The target is a site-specific integrase from Gammaproteobacteria.

Target sequence: MAKFAKPAKQAASVMKSLQGTHIRSVGTVRNYEQRLVRITAYLQEHRLGSLREMTPARALEYLRHRAIIVGQKTLDMERQALQAMMQHVTHQLTPGQTLECWR

Starting antibody Fv, numbered sequentially along each chain: VH: EVKLVESGPELKKPGETVKISCKASGFTFTDYNMNWVKQAPGKGLKWMGWIDSNTGKPTYADDFKGRFAFSLETSASTAYLQINNLKNEDTATYFCARISDPGGGMAYWGQGTTLTVSS VL: DIVMTQAPATLSVTPGDRVSLSCRASQSIGTYLYWYQQKSHESPRLLLKYASILVSGIPSRFSGSGSGSDFTLTINSVEPEDVGMYYCQNLYSFTHTFGGGTKLEIK

The two are predicted to dock like this:
């Protein structure tokens, strides 16, 4: 039995928490949710924990790997979704701190 | 269903140029890099590089920097491999391949294009 | 570039045998190691991803182990249909190097 909820449920949980903060357009919300579903599936496949527990270091390693799979625009969207989660939901990044600048 | 369909077999002479196509369907073409892999007769798989289907920027393995060019026709969801100044050693089967989501290996392969270069 | 070395070059077995195929990376690649089967005149087929995760639709007799630089593909009970070439591939680096392959054949 998986220790964590299914990817769609984890992504929806994060998006629900994000909705009360810096929610943008409906299109942006759906785009972020879709990216978070894929990211969560990756975490489960590699046994790397839950979406909410994802650290900035783990996110950067995820993005490094994705760079060989997906094009730059898709990669930027995944980075933006992770950044929004870490800035506004899990608070692993301070306001204004970006994943690219995380030490 | 993800599909990669390559152009048919090619018979060429040294010094000529060939352009092999790989038509993609079943996914958003501009979301994924397209990889090319060479397999000479009786030999193993050799990665040639990829092209970013979003930007069109190619990345070549060292052995394929020169006579080889990757390109795209985004409106046709098609990637191309061009080989200039063909040599006998270019005789091989050429595959296009895509890496699967979320972090899988090359799960999707074209059927391969056989290129024969002989004088 | 990361060099991937496979051994043995050829493995001759009897149906029902348990066999192991070795793949070694010249430097650590974590678990970014992928296994493929290629039957004669066919495109390669992905068997295992991330060193040990079985791809949907691949028979459970296939399994993988290892991390870092030393990896093993195991076929628990070889069947005649398993004849072919087996390749490992590094997807850690931007150069997606394949091993030289192991040929599996039936005695």

All structures and binding outcomes described here come from computational prediction rather than measurement.

## Mutant 1: heavy Pro102Leu

Swapping heavy Pro102 in CDR-H3 for leucine raises predicted affinity, and this mutant becomes the template. The proline lies against target Ala41, Tyr42 and Glu45, with a backbone hydrogen bond to Arg66. Leucine keeps the Ala41 and Tyr42 contacts, while the backbone bond passes to heavy Asp101. Light Lys49 and Ile53 lose their packing against target Glu45. A flexible aliphatic side chain may fit this helical surface better than a rigid ring.

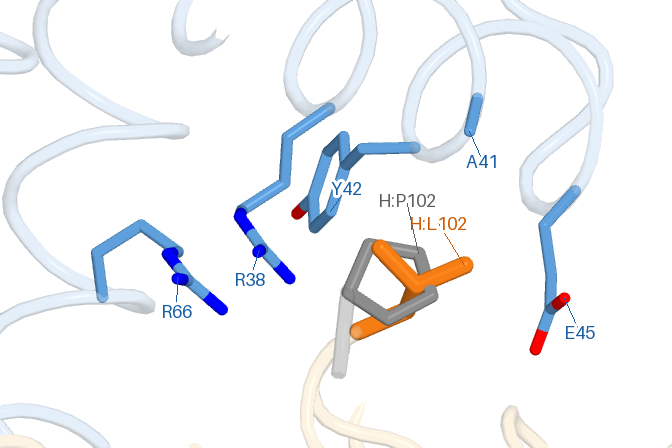
Heavy Pro102Leu beside target Arg38, Ala41, Tyr42, Glu45 and Arg66, with the old side chain gray, the new one orange and target residues blue. In every panel, a dashed line is a polar contact in that particular model; the text counts only contacts that most of the models share.

## Mutant 2: heavy Asn54Asp, light Ile53Arg

Heavy Asn54Asp in CDR-H2 and light Ile53Arg in CDR-L2 are together predicted to strengthen binding, and both enter the template. Asp54 retains the asparagine's contact with target Lys73 and adds a hydrogen bond to its backbone. Where Ile53 only grazes target Glu45, Arg53 hydrogen-bonds to the Glu45 backbone and rests against Arg47, despite their like charges. Heavy Leu102 also gains a backbone bond to target His46. The new polar contacts may explain the gain, but neither swap can be credited alone.

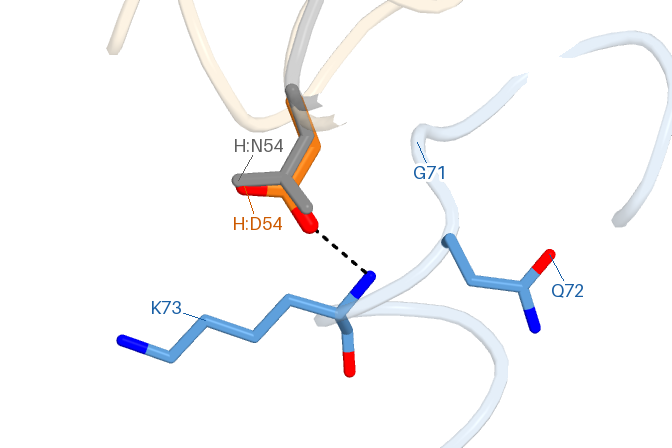
Heavy Asn54Asp with target Gly71, Gln72 and Lys73.

## Mutant 3: heavy Gly103Gln

The CDR-H3 swap heavy Gly103Gln ranks lower than the template and is dropped. Glycine sits at the fringe of target His65 and Ile69, and glutamine finds no stable partner. The adjacent heavy Leu102 loses its packing against target Tyr42 and Glu45, although light Leu91 gains contact with Ile68. The loop probably needs glycine's small size or backbone freedom to seat Leu102.

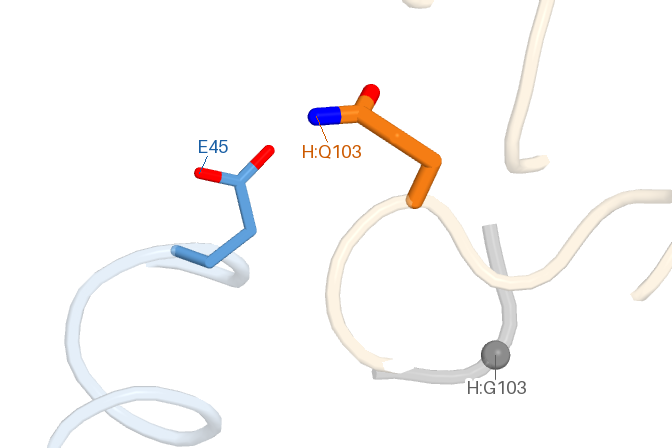
Heavy Gly103Gln near target Glu45, with the old binder superimposed on the new pose.

## Mutant 4: light Phe94Arg

With light Phe94Arg in CDR-L3, predicted affinity is essentially unchanged, so the template stays. Phenylalanine lies against target Ala67, Ile68 and Trp102, whereas arginine merely brushes Ile68. The lost nonpolar packing carries no evident cost, which suggests that this position contributes less than its contacts imply.

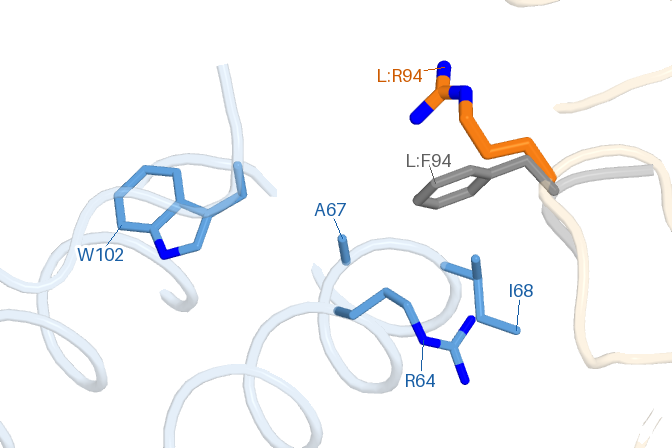
Light Phe94Arg with target Arg64, Ala67, Ile68 and Trp102.

## Mutant 5: heavy Gly103Tyr, light Tyr32Val

Combining heavy Gly103Tyr with light Tyr32Val in CDR-L1 gives a far poorer predicted binder, and neither swap is kept. Light Tyr32 hydrogen-bonds to target Glu61 and rests on His65; the shorter valine cannot form that bond and scarcely reaches His65. Heavy Tyr103 only skims target Glu45, and heavy Leu102 again loses Tyr42 and Glu45, as in mutant 3. Both swaps plausibly contribute.

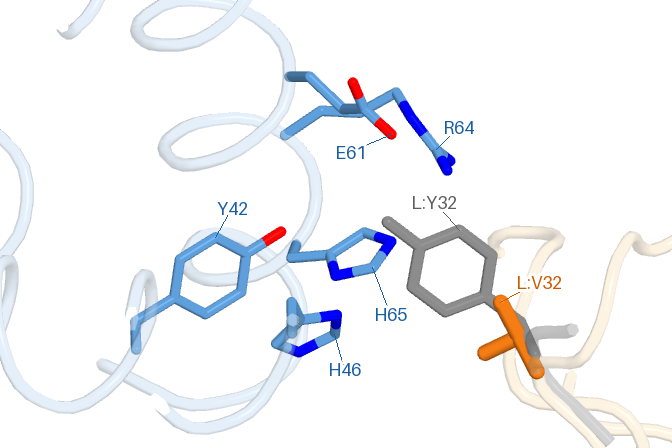
Light Tyr32Val with target Tyr42, His46, Glu61, Arg64 and His65.

## Mutant 6: heavy Ile99Ala

Predicted affinity falls sharply with heavy Ile99Ala in CDR-H3, which is discarded. Isoleucine contacts both target Ile68 and Ile69, while alanine reaches only Ile69. Hydrogen bonds from heavy Asn33 to the target Val70 backbone and from heavy Leu102 to His46 also disappear, though heavy Gly103 gains one to His65. Removing hydrophobic bulk probably leaves this patch underfilled and unsettles the surrounding loops.

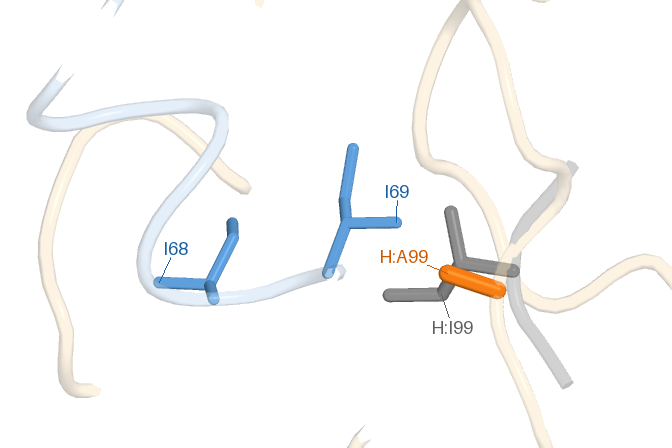
Heavy Ile99Ala with target Ile68 and Ile69.

## Mutant 7: heavy Ser100Met

Heavy Ser100Met, also in CDR-H3, is predicted to weaken binding and is not carried forward. Serine and methionine both make only marginal contact with target Ile69, so the contacts do not explain the decline.

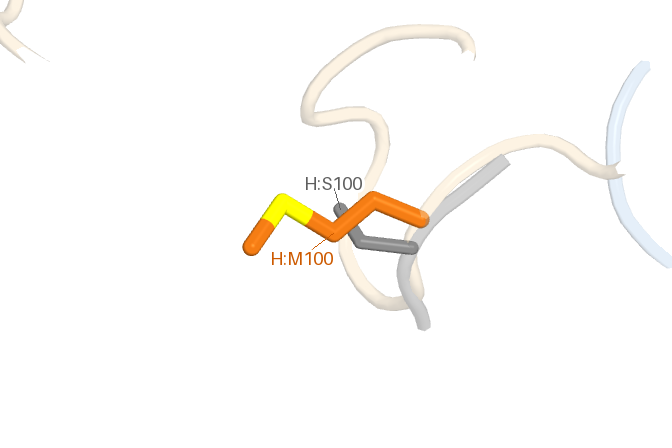
Heavy Ser100Met, with no target residue near enough to be drawn.

## Mutant 8: heavy Tyr32Arg, light Tyr32Pro

The mutant carrying heavy Tyr32Arg in CDR-H1 and light Tyr32Pro ranks far lower, leaving the template in place. Heavy Tyr32 covers target Ile69 and Val70; arginine keeps only Val70 and brings positive charge close to Arg38 and Arg66. Proline gives up the light tyrosine's contacts with target Glu61 and His65. Heavy Asp31 and Asn33 also lose hydrogen bonds to the target backbone, while light Tyr50 picks up His65. Charge repulsion and the loss of either ring could all matter.

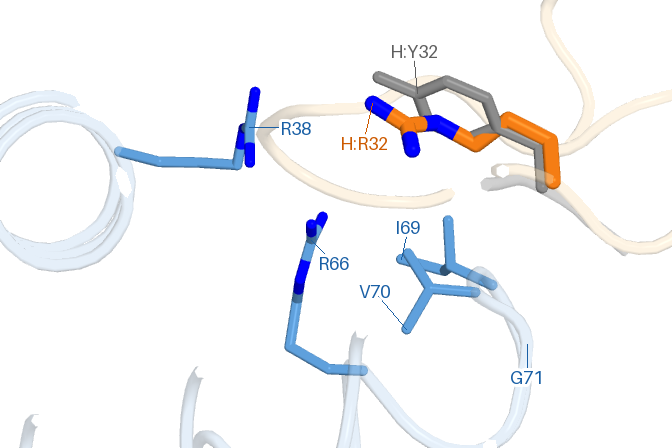
Heavy Tyr32Arg with target Arg38, Arg66, Ile69, Val70 and Gly71.

## Mutant 9: heavy Asp101Tyr

Heavy Asp101Tyr in CDR-H3 is predicted to weaken binding greatly and is set aside. Aspartate forms salt bridges with target Arg38 and Arg66. Tyrosine preserves the packing against Arg38 and the backbone bond to Arg66, but has no charge to pair with them. Heavy Tyr32 also loses target Val70. The negative charge therefore appears central to this site.

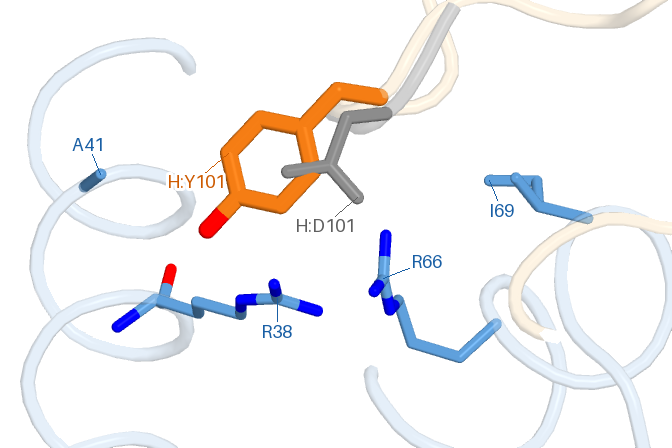
Heavy Asp101Tyr with target Arg38, Ala41, Arg66 and Ile69.

## Mutant 10: heavy Tyr32Phe, heavy Leu102Phe

Predicted affinity falls when heavy Tyr32Phe and heavy Leu102Phe are combined, so the template is retained. Phe32 keeps the tyrosine's contacts with target Ile69 and Val70. Phe102 still meets target Ala41, Tyr42 and Glu45 but lacks leucine's backbone bond to His46. Heavy Asp31 gains a salt bridge to target Arg38, yet heavy Asn33 loses its bonds to the Ala67 and Ile68 backbone, and heavy Ile99 loses Ile68. A bulkier residue 102 may shift the interface, although this pair cannot establish that.

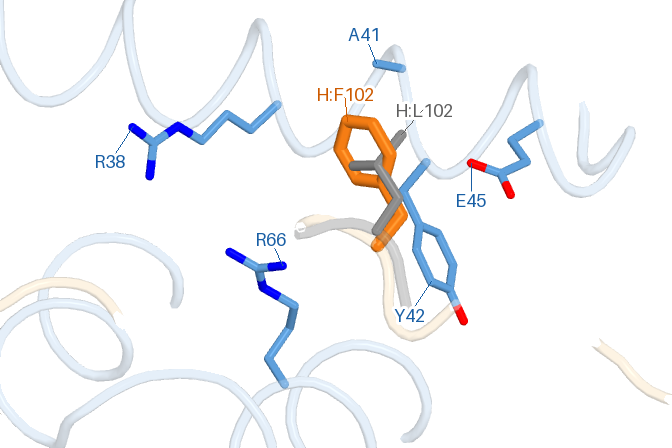
Heavy Leu102Phe with target Arg38, Ala41, Tyr42, Glu45 and Arg66.

## Mutant 11: heavy Thr30Asn

Heavy Thr30Asn in CDR-H1 ranks about level with the template and is not adopted. Threonine only grazes target Gly71, and asparagine makes no lasting contact, consistent with a peripheral position.

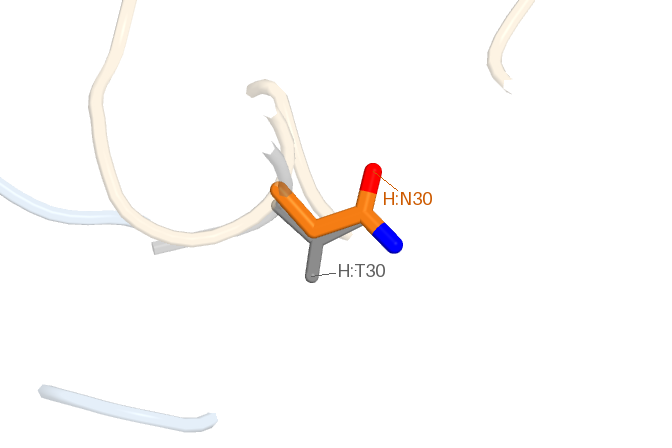
Heavy Thr30Asn, with no target residue within drawing range.

## Mutant 12: light His96Leu

Light His96Leu in CDR-L3 yields a better predicted binder, which becomes the template. Both side chains rest against target Ile68. Light Phe94 gains contact with target Arg64, while light Tyr50 loses a hydrogen bond to Glu45. The likely advantage is chemical, since a nonpolar side chain suits the isoleucine surface better than a polar imidazole.

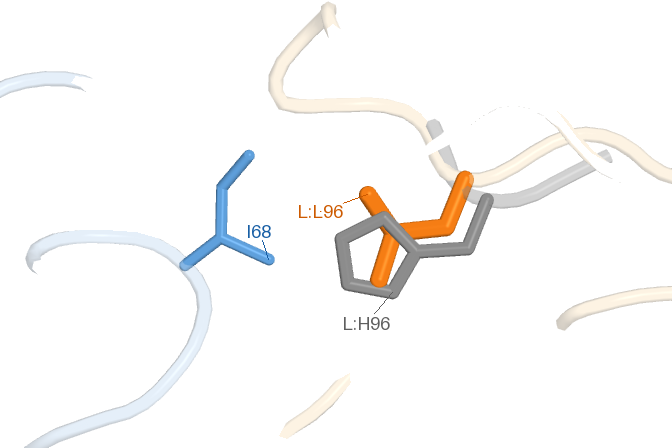
Light His96Leu with target Ile68.

## Mutant 13: heavy Ile99Leu, light Leu91Glu

Heavy Ile99Leu together with light Leu91Glu in CDR-L3 leaves predicted affinity about the same, and neither is kept. Leu99 holds target Ile69 but releases Ile68. Glu91 hydrogen-bonds to target His65, which leucine hardly reaches, while heavy Leu102 and light Tyr50 lose their bonds to His46. Gains and losses may cancel. Since Ala99 also loses Ile68 and fares much worse, bulk at position 99 may matter more than that particular contact.

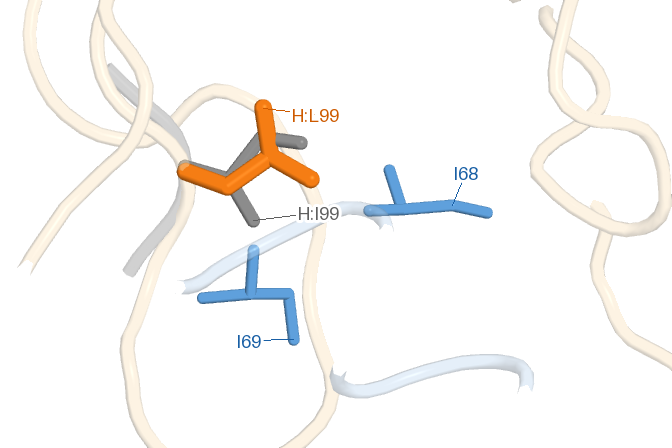
Heavy Ile99Leu with target Ile68 and Ile69.

## Mutant 14: heavy Tyr32Phe

On its own, heavy Tyr32Phe makes no clear difference to predicted binding, and the template keeps tyrosine. Either ring covers target Ile69 and Val70, so the hydroxyl seems dispensable. This points to Leu102Phe as the likelier liability in mutant 10, although the template has since changed.

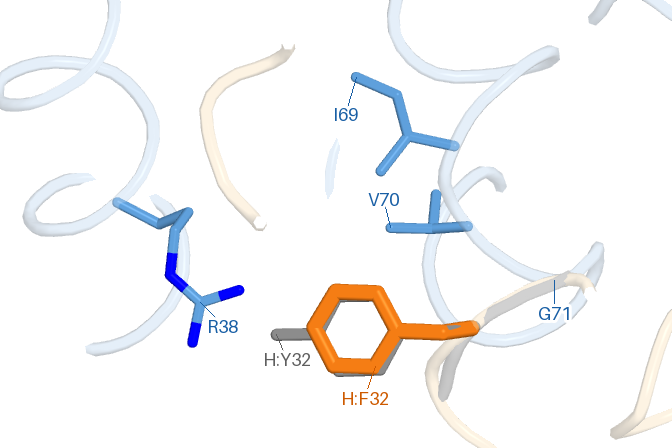
Heavy Tyr32Phe with target Arg38, Ile69, Val70 and Gly71.

## Mutant 15: heavy Leu102Tyr

Heavy Leu102Tyr is a poorer predicted binder than the template and is dropped. Tyrosine retains target Ala41 and Glu45 but loses leucine's packing against Tyr42 and its backbone bond to His46. Phe102 also lacks that bond, suggesting that aromatic rings are too bulky to sit here as leucine does.

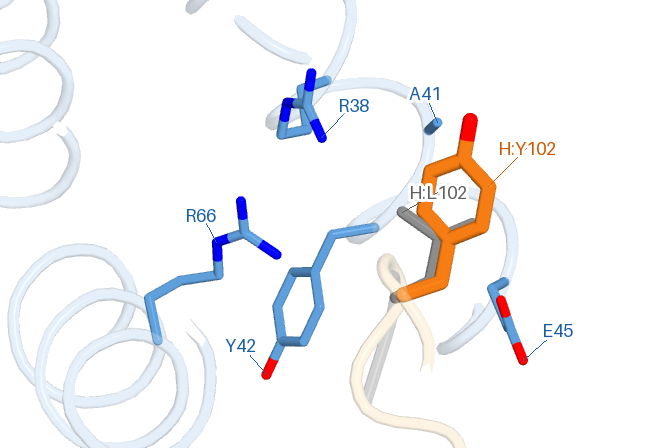
Heavy Leu102Tyr with target Arg38, Ala41, Tyr42, Glu45 and Arg66.

## Mutant 16: light Leu96Ile

Predicted affinity holds steady with light Leu96Ile, and leucine stays. Isoleucine touches target Ile68 more lightly, and light Phe94 loses Arg64. Heavy Asp54 trades its hydrogen bond to the target Lys73 backbone for a salt bridge with the same residue. Nonpolar character at light position 96 seems to count for more than exact shape.

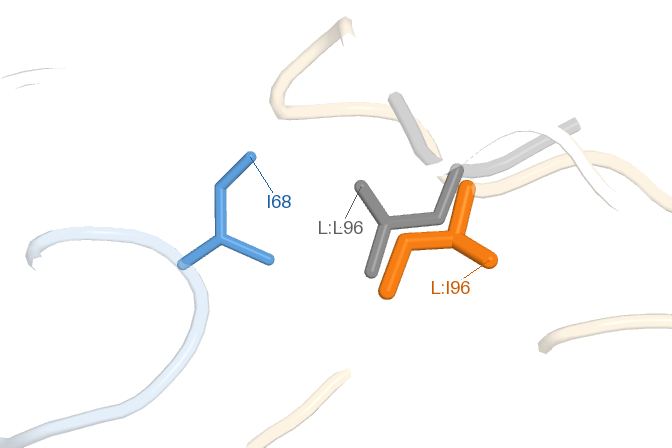
Light Leu96Ile with target Ile68.

## Mutant 17: heavy Asp54Asn, heavy Met106Ser

The reversion heavy Asp54Asn, paired with heavy Met106Ser in CDR-H3, ranks alongside the template and does not replace it. Asn54 keeps the bond to the target Lys73 backbone but loses the packing, and neither residue at 106 engages the target. Heavy Leu102 gives up target Ala41 and takes over contacts with Arg38 and Arg66 as heavy Asp101 loosens there. The charge at 54 may be unnecessary, hinting that light Arg53 matters more in mutant 2, though the second swap clouds this inference.

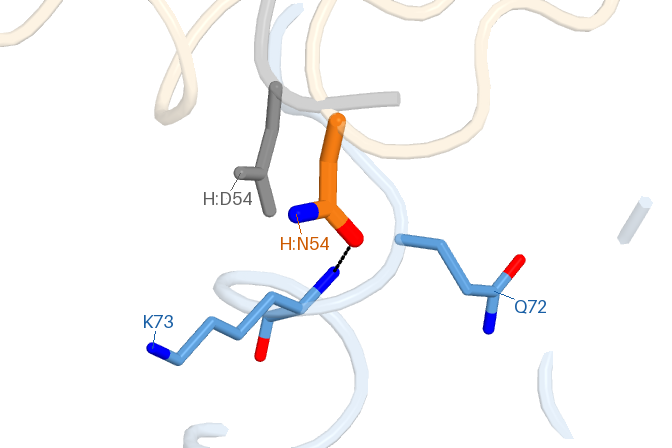
Heavy Asp54Asn with target Gln72 and Lys73.

## Final design and target preferences

The best design is mutant 12, carrying heavy Asn54Asp and Pro102Leu with light Ile53Arg and His96Leu. It ranks far higher than the starting antibody, and its interface is predicted with moderate confidence.

Final sequence: VH: EVKLVESGPELKKPGETVKISCKASGFTFTDYNMNWVKQAPGKGLKWMGWIDSDTGKPTYADDFKGRFAFSLETSASTAYLQINNLKNEDTATYFCARISDLGGGMAYWGQGTTLTVSS VL: DIVMTQAPATLSVTPGDRVSLSCRASQSIGTYLYWYQQKSHESPRLLLKYASRLVSGIPSRFSGSGSGSDFTLTINSVEPEDVGMYYCQNLYSFTLTFGGGTKLEIK

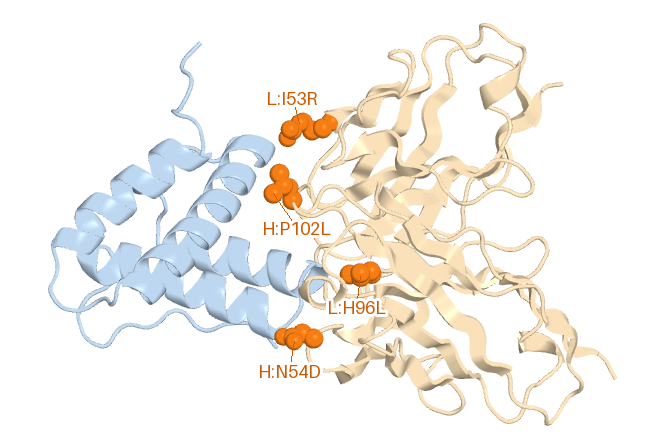
The final complex, with the target pale blue, the binder pale orange and side chains that differ from the start as orange spheres.

The predictions favor nonpolar cover for target Ile68, Ile69 and Val70: a large aliphatic residue at heavy 99, leucine or isoleucine at light 96, and an aromatic ring at heavy 32. Heavy Trp50 and Asn33, which remain untested, add packing and hydrogen bonds to the target backbone. Target Arg38 and Arg66 call for an acid at heavy 101, and the Ala41, Tyr42 and Glu45 surface prefers leucine at heavy 102, followed by glycine at 103.

Around this core, the predictions support keeping light Tyr32 against target Glu61 and His65, light Arg53 beside Glu45, and aspartate or asparagine at heavy 54 near Lys73, although the evidence comes from paired swaps. Heavy 30 and light 94 tolerate the replacements tried. The predictions argue against shrinking heavy 99, removing the charge at heavy 101, placing aromatics at heavy 102, enlarging heavy 100 or 103 and, less certainly, bringing positive charge near the target's arginine pair.